# Fitting an antibody to a FeoA-like domain

The starting design is an antibody Fv that sits against the loops and C-terminal tail of a ferrous iron transporter FeoA-like domain-containing protein from Paenibacillus. All structures and binding effects described here are computed predictions, not laboratory measurements.

Target: MPECISLLRTPPGQPVRLQSLASLHPSLRRRLTDMGIDEGSIIRLKKISLLGGPIVIECNGQLVGLRQNQVKQLEVVPSWT

Starting design: VH: QVQLQESGPGLVKPSETLSLTCTVSGFSISSYAMHWVRQAPGKGLEWLGVIFKDGSTLYNTPFTSRLTISVDTSKNQFSLKLSSVTAADTAVYYCARDDDYSLGHWGQGTLVTVSS VL: EIVLTQSPDFQSVTPKEKVTITCRASQSVGSYFHWYQQKPDQSPKLLIKHVSTLESGIPSRFSGSGSGTDFTLTINSLEAEDAATYYCQQMLFAPITFGQGTKLEIK

Folding the sequences together gives this model.
Amino acid sequence: MPECISLLRTPPGQPVRLQSLASLHPSLRRRLTDMGIDEGSIIRLKKISLLGGPIVIECNGQLVGLRQNQVKQLEVVPSWT
Amino acid sequence: QVQLQESGPGLVKPSETLSLTCTVSGFSISSYAMHWVRQAPGKGLEWLGVIFKDGSTLYNTPFTSRLTISVDTSKNQFSLKLSSVTAADTAVYYCARDDDYSLGHWGQGTLVTVSS
Amino acid sequence: EIVLTQSPDFQSVTPKEKVTITCRASQSVGSYFHWYQQKPDQSPKLLIKHVSTLESGIPSRFSGSGSGTDFTLTINSLEAEDAATYYCQQMLFAPITFGQGTKLEIK
């Protein structure tokens, strides 16, 4: 059974698999799914600002800017494949 | 049968670039994440980095400015280049295949000595 | 970085005895934790993956247990061929890290 971890705690550059978008506000969820980012997508945290500032994630070569507060409950699992 | 084999020069001069190749057989290198790990004589294991199936890489922090891992899928090989070497880079270098979040297959290792 | 600390560093053991090696992680690593065996002049060999699953071909005298931050490798009845250095490893978070090693010798 994979152990879920918070996206915000993952080391920058480490690929992780997105478990669910259910915790996100509906408009953010639609934005991500329109970009092809869904359950099972491999994402990487590219940049994280300290003290609640913005983050950047990468999925399929796309960079997406997000606020930490929007995604603090987003859970992922490690994906070394 | 799965096999991995490291190759490259056994002696490298300080300040030069250490260059190694891992040749694999029994599987397609494009289907697995591949790792480099080294071991200084008499010491423990040190992870250097990984190249993922999509060609992206992730390096251990001390090596981010000096290490390049690349792949040549047509030759079923991946390589390591470590620039600006010193005696501290003397080690046995291993390639390893990622088997479901574990390092299940390893090459035999190749000793690289950094000496004048 | 997740630091793995093994105990003991070195142990000299009589054949047929039970051996226990421990590994403590500086933070929880869940099931992303493995044990490797390395004999002199050989590459490491995966012994136990995901805490307690024996790799194919590994004798049943080896077992792994633990959770969170505290993990144990057990050899129930030591054989002479088990003389080696044993490493724990985590793969939850980069950088991937190994314990410092536990060297077992046969008396």

Binder residues carry H: for the heavy chain or L: for the light chain, and target residues have no prefix. Numbering is sequential along each chain.

The light chain meets E3, I5 and the loop from T10 to Q14, while the heavy chain's second binding loop reaches R44. Both chains touch the tail, which runs from P78 to T81. Each trial makes replacements in the parent, the best design so far, and they carry forward only if the variant ranks higher.

## 1. H:A33H and L:I96V

H:A33 only grazes W80, while L:I96 rests against it. Before H:A33H and L:I96V go on an order sheet, do they hurt binding? No, they are predicted to help, and this variant becomes the parent.

Both new side chains pack against W80. H:Y101 gains contact with P2, though the H:D54 salt bridge to R44 drops out. Histidine may fill space beside the tryptophan that alanine leaves empty, but neither replacement is tested alone.

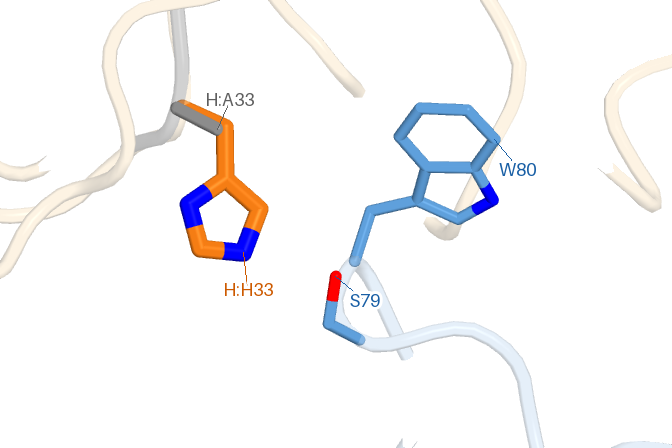
H:A33H beside target S79 and W80 (blue), with the old side chain (gray) overlaid on the pose of the new one (orange). Only one of the repeated predictions is pictured each time, with dashes for its possible hydrogen bonds; the text follows the consensus of the predictions, so the two can differ.

## 2. H:H35F and L:Y32L

H:H35 brushes W80, and L:Y32 touches E3, P78 and T81, hydrogen-bonding to the E3 backbone. How does a variant with H:H35F and L:Y32L compare with the parent? It probably underperforms by a wide margin.

No reliable pose emerges. Both replacements remove polar groups, and leucine may cover P78 less well than a flat ring does.

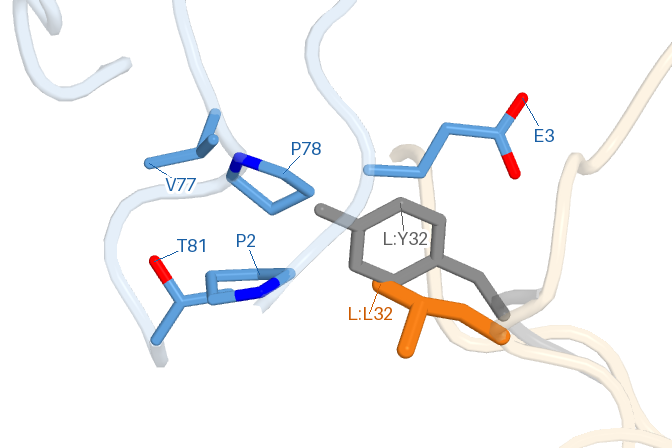
L:Y32L overlaid on the parent's pose, near target E3, P78 and T81.

## 3. L:L92V and L:F93L

L:L92 touches I5, and L:F93 spreads across I5, R9, T10, P11 and Q14. Do L:L92V and L:F93L weaken the interaction? Yes, the predicted interaction is much weaker.

The binder cannot be placed with confidence. Shrinking two neighboring hydrophobic residues at once may leave I5 poorly covered.

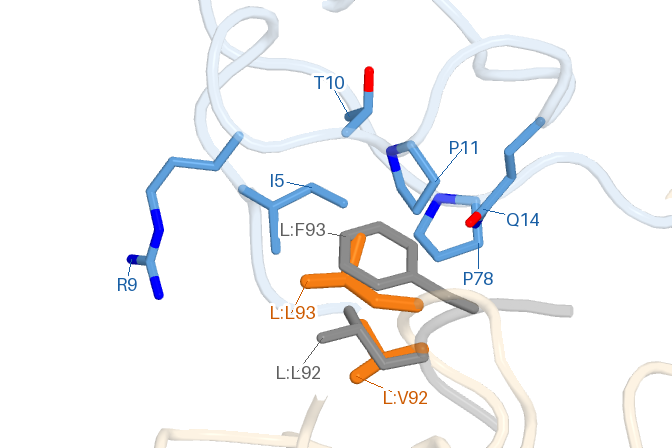
L:L92V and L:F93L with target I5, P11, Q14 and P78.

## 4. L:Q27Y, L:S31Y and L:Y32H

L:Q27 skims R9, the L:S31 backbone bonds to E3, and L:Y32 meets E3, P78 and T81. Would ordering L:Q27Y, L:S31Y and L:Y32H cost any binding? Yes, predicted binding suffers badly.

There is no dependable pose to inspect. Two added tyrosines could crowd the loop, or histidine could be a poor substitute at L:32.

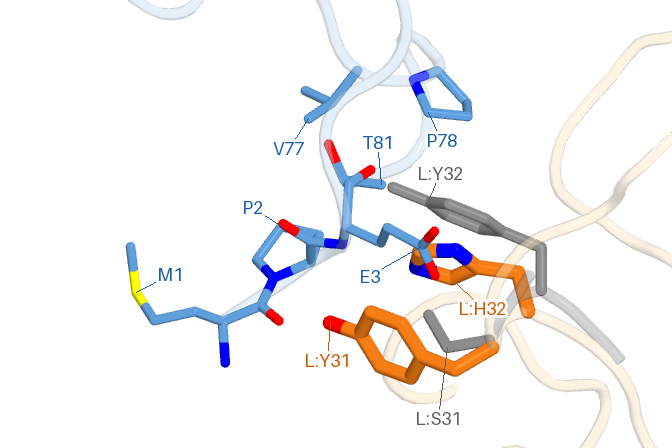
L:S31Y and L:Y32H overlaid on the parent's pose, near target P2, E3 and P78.

## 5. H:M34Q, H:D98N and L:F93L

H:M34 has no steady target contact, H:D98 just reaches W80, and L:F93 covers I5 and the loop around P11. How do H:M34Q, H:D98N and L:F93L measure up against the parent? The variant probably outperforms it by far, and all three pass into the new parent.

The pose shifts. H:N98 packs against W80 and bonds to its backbone, H:H35 closes onto W80, and H:H33 bonds to the T81 backbone. L:L93 keeps I5 and P11.

Asparagine can donate a hydrogen bond where charged aspartate cannot, which may suit the tail, although the credit belongs to the set. L:F93L, also part of trial 3, is evidently acceptable in this setting.

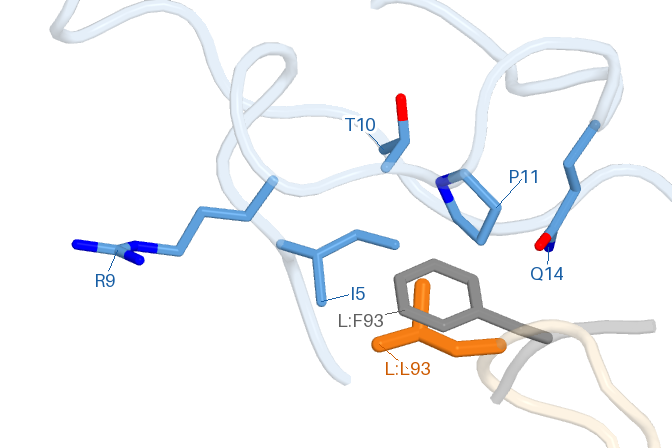
L:F93L with target I5, R9, T10, P11 and Q14.

## 6. H:F52S, L:V29W and L:V96S

H:F52 lies against P15 and W80, L:V29 grazes E3, and L:V96 touches W80. Do H:F52S, L:V29W and L:V96S loosen the interaction? Yes, the prediction is a severe weakening.

The complex has no trustworthy arrangement. The serines probably strip hydrophobic cover from W80, and the bulky new tryptophan may distort its own loop.

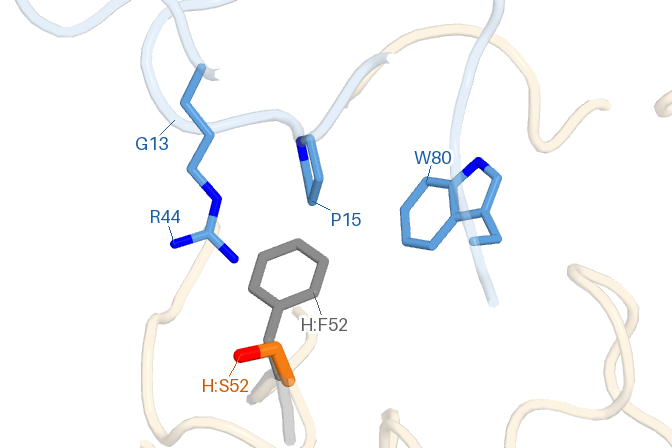
H:F52S overlaid on the parent's pose, near target P15 and W80.

## 7. H:F52N and L:Y32L

H:F52 contacts P15 and W80, while L:Y32 now contacts E3 and P78. Before H:F52N and L:Y32L are ordered, should we expect them to hurt? Yes, computed binding falls sharply.

Again the placement is uncertain. Each replacement takes an aromatic ring away from a target proline, a generally favorable pairing, so either could be responsible.

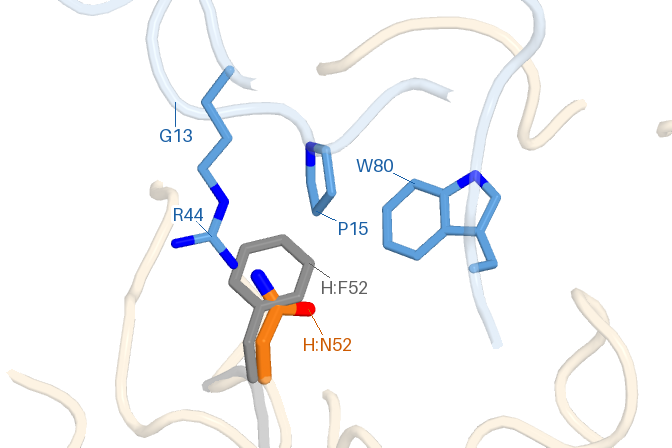
H:F52N overlaid on the parent's pose, near target P15 and W80.

## 8. H:I29V, H:S56T and H:S102A

H:S56 hydrogen-bonds to R44, while H:I29 and H:S102 make no lasting target contact. How do H:I29V, H:S56T and H:S102A fare against the parent? They probably match it, so the parent stays.

Threonine keeps a hydroxyl and the bond to R44, and the other two positions remain off the interface, which likely explains the tie.

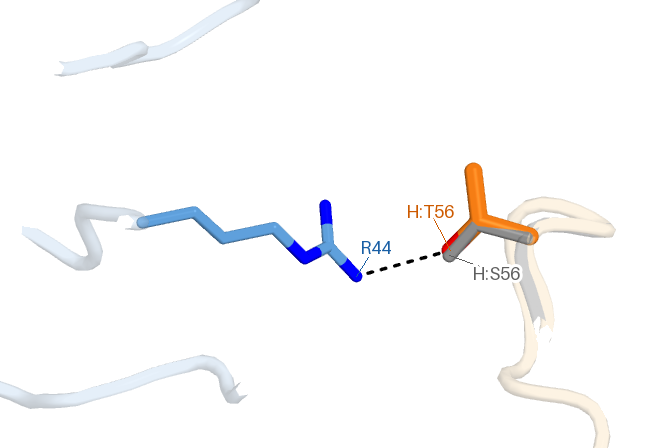
H:S56T beside target R44.

## 9. H:H35A and L:L92I

H:H35 leans on W80. L:L92 touches E3, I5 and P78, and its backbone bonds to Q14. Do H:H35A and L:L92I weaken the interaction? Yes, it is predicted to weaken.

H:A35 falls short of the target, and L:I92 loses E3 while keeping the rest. The bonds from H:H33 and H:N98 to the tail's backbone also vanish, suggesting that H:H35 may help hold the tail in position.

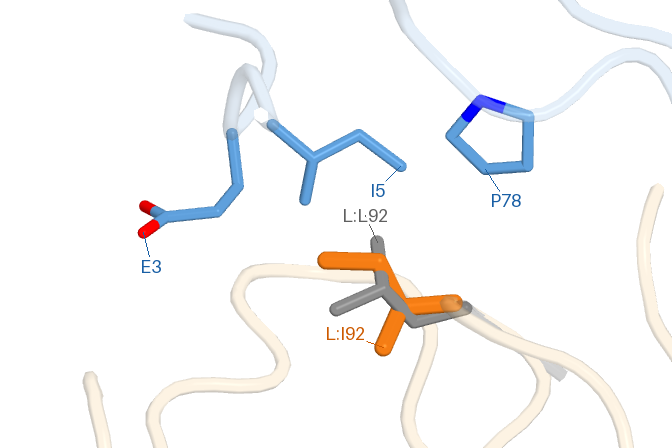
L:L92I with target E3, I5 and P78.

## 10. H:S56M, H:N98G and H:Y101M

H:S56 bonds to R44 and H:N98 to the W80 backbone, while H:Y101 lines the tail and bonds to the P78 backbone. Would an order with H:S56M, H:N98G and H:Y101M sacrifice binding? Yes, modelled binding suffers greatly.

The methionines still touch R44 and the tail, and glycine makes no steady contact. None keeps its predecessor's hydrogen bond, so packing alone seems a poor substitute.

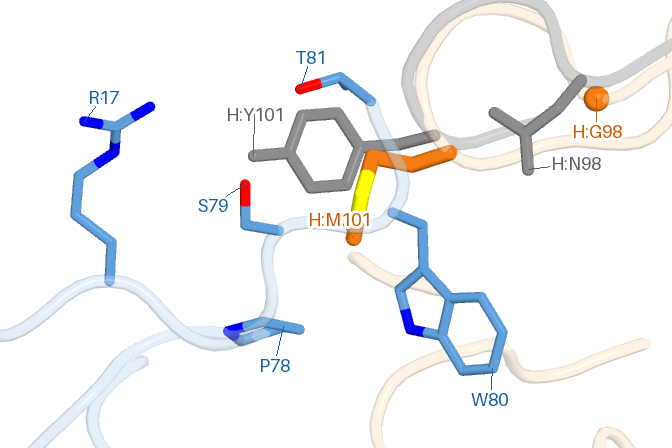
H:N98G and H:Y101M with target P78, S79, W80 and T81.

## 11. H:F52W, H:Y101W and L:S28R

H:F52 meets P15 and W80, H:Y101 spans P78 to T81, and L:S28 bonds to E3. How does the combination of H:F52W, H:Y101W and L:S28R compare with the parent? It probably falls far below it.

L:R28 forms a salt bridge with E3. However, H:W52 trades W80 for Q14, and H:W101 touches only W80, losing the bond to P78. The larger rings apparently fit less well around the tail.

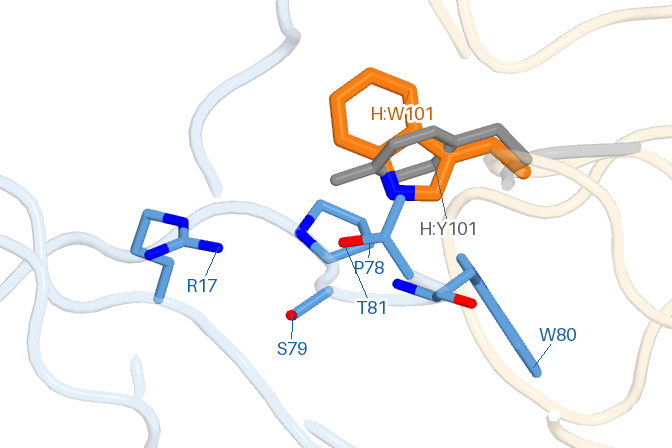
H:Y101W with target P78, S79, W80 and T81.

## 12. H:H33Y and H:S56T

H:H33 touches W80 and T81 and bonds to the T81 backbone, while H:S56 bonds to R44. Do H:H33Y and H:S56T weaken the interaction? Yes, the computed loss is large.

The same contacts persist, so they do not explain the result. Since H:S56T was part of the neutral set in trial 8, suspicion falls on the bulkier tyrosine.

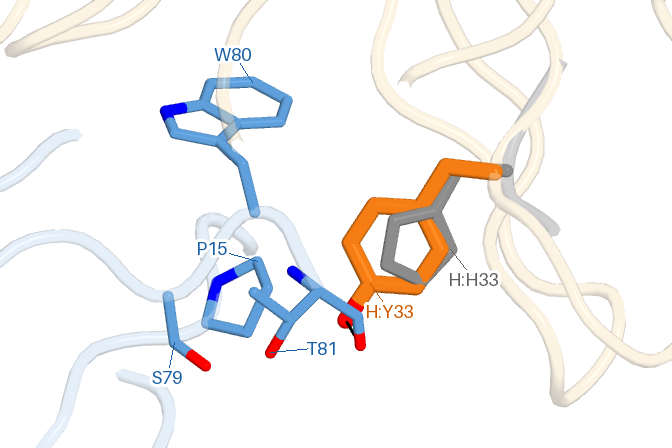
H:H33Y with target P15, S79, W80 and T81.

## 13. L:Y32P and L:A94P

L:Y32 rests on E3 and P78. L:A94 touches P11 and bonds to Q14 through its backbone. Before L:Y32P and L:A94P join an order, do they harm binding? Yes, predicted binding drops steeply.

No convincing pose is found. Proline restricts the backbone and lacks an amide hydrogen, so it could reshape both loops and disrupt the Q14 bond.

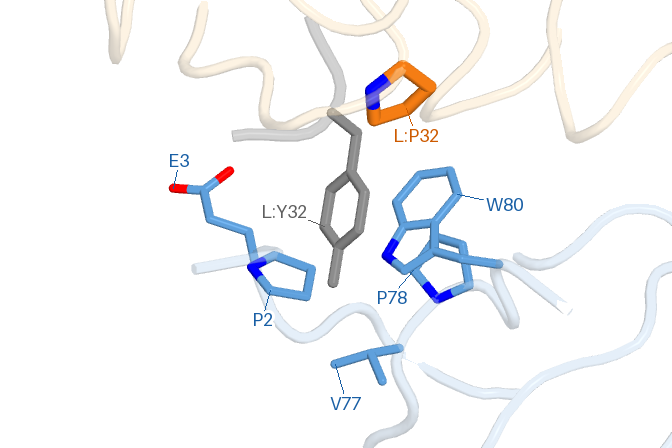
L:Y32P near target E3, P78 and W80.

## 14. H:H33Y, H:L58F and L:Y32I

H:H33 holds W80 and T81, H:L58 touches Q14, and L:Y32 meets E3 and P78. Where do H:H33Y, H:L58F and L:Y32I leave the design relative to the parent? Probably far behind it.

H:Y33 bonds to the backbone of S79 instead of T81, H:F58 moves to P11 and G13, and L:I32 loses P78. New light-chain bonds to R9 appear, but seemingly cannot offset the altered hold on the tail.

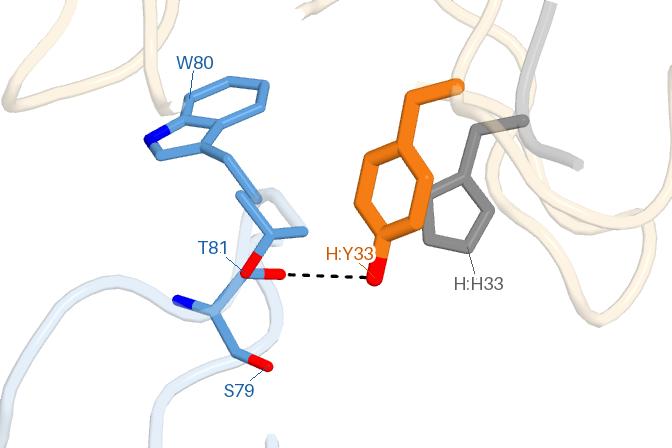
H:H33Y with target S79, W80 and T81.

## 15. H:F52L and L:S28D

H:F52 sits against P15 and W80, and L:S28 bonds to E3. Do H:F52L and L:S28D loosen the complex? Yes, the modelled interaction weakens greatly.

H:L52 keeps only P15, and H:H35, H:V50 and L:V96 also lose W80, as though the phenylalanine helps seat it. L:D28 loses E3, plausibly because the two negative charges repel.

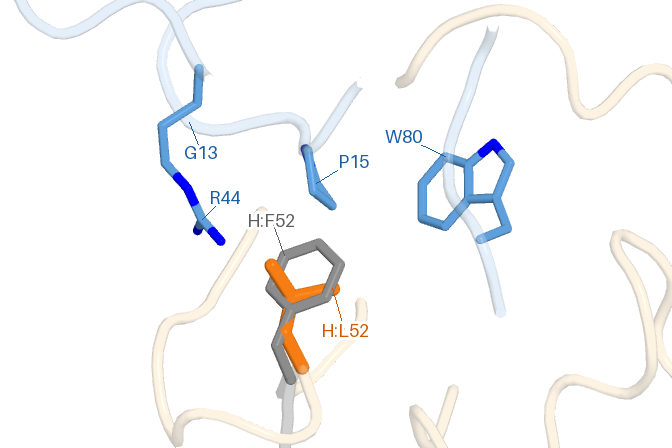
H:F52L near target P15 and W80.

## 16. L:L93N and L:A94E

L:L93 covers I5 and P11, while L:A94 touches P11 and makes a backbone bond to Q14. Would putting L:L93N and L:A94E on the order sheet hurt binding? Yes, it is expected to suffer heavily.

The prediction does not settle on a pose. An amide and a charged side chain are probably costly to bury against this nonpolar patch.

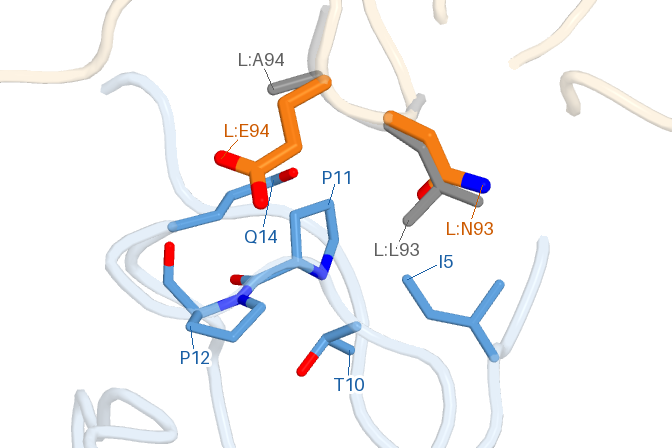
L:L93N and L:A94E overlaid on the parent's pose, near target I5, P11 and Q14.

## 17. H:D54G, H:Y101H and L:L92S

In this parent, H:D54 forms a salt bridge with R44, H:Y101 lines the tail, and L:L92 touches E3, I5 and P78. How do H:D54G, H:Y101H and L:L92S compare? The variant probably underperforms the parent by a long way.

The salt bridge disappears, and L:S92 keeps only the backbone bond to Q14. H:H101 bonds to the P78 and W80 backbones but stops packing against P78 and T81. Hydrogen bonds alone seem unable to cover these losses.

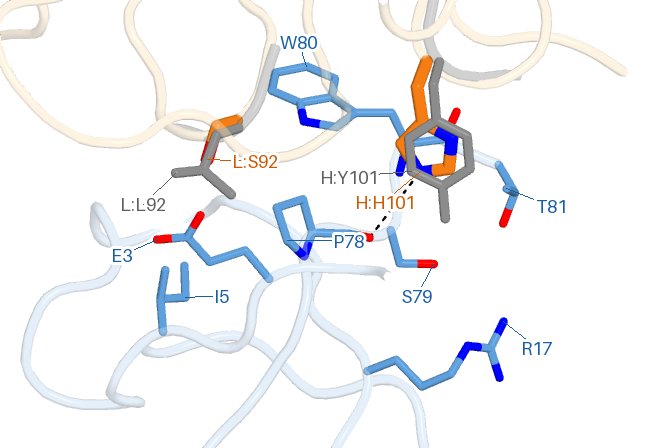
H:Y101H and L:L92S with target E3, I5, P78 and W80.

## What this target wants

The best design comes from trial 5 and is predicted to bind far better than the start. It carries H:A33H, H:M34Q, H:D98N, L:F93L and L:I96V.

Final design: VH: QVQLQESGPGLVKPSETLSLTCTVSGFSISSYHQHWVRQAPGKGLEWLGVIFKDGSTLYNTPFTSRLTISVDTSKNQFSLKLSSVTAADTAVYYCARNDDYSLGHWGQGTLVTVSS VL: EIVLTQSPDFQSVTPKEKVTITCRASQSVGSYFHWYQQKPDQSPKLLIKHVSTLESGIPSRFSGSGSGTDFTLTINSLEAEDAATYYCQQMLLAPVTFGQGTKLEIK

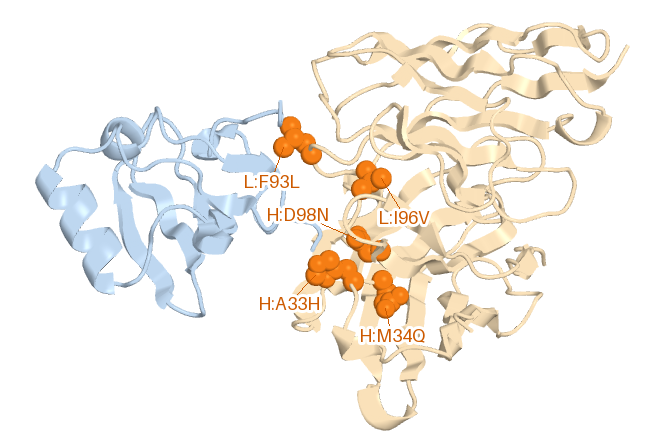
The whole final complex, with the target pale blue, the binder pale orange and side chains that differ from the start as orange spheres.

Because replacements came in groups, preferences at single positions are inferences. Above all, the predictions favor a snug pocket for W80, lined by H:H33, H:H35, H:V50, H:F52, L:M91 and L:V96. They also favor side chains that both pack against the tail and bond to its backbone: histidine at H:33, asparagine at H:98 and tyrosine at H:101.

Around that core, the favored design has L:Y32 against P78, leucines at L:92 and L:93 over I5, and a small L:A94 whose backbone reaches Q14. Polar partners serve the edges, with L:S28 for E3, and H:D54 plus serine or threonine at H:56 for R44.

The predictions disfavor variants that enlarge the rings at H:33, H:52 or H:101, or remove those at H:35, H:52, H:101 or L:32. They also argue against polar side chains at L:92 to L:94, prolines at L:32 and L:94, and a negative charge facing E3. New contacts at the rim do not appear to repay a poorer fit around W80 and the tail.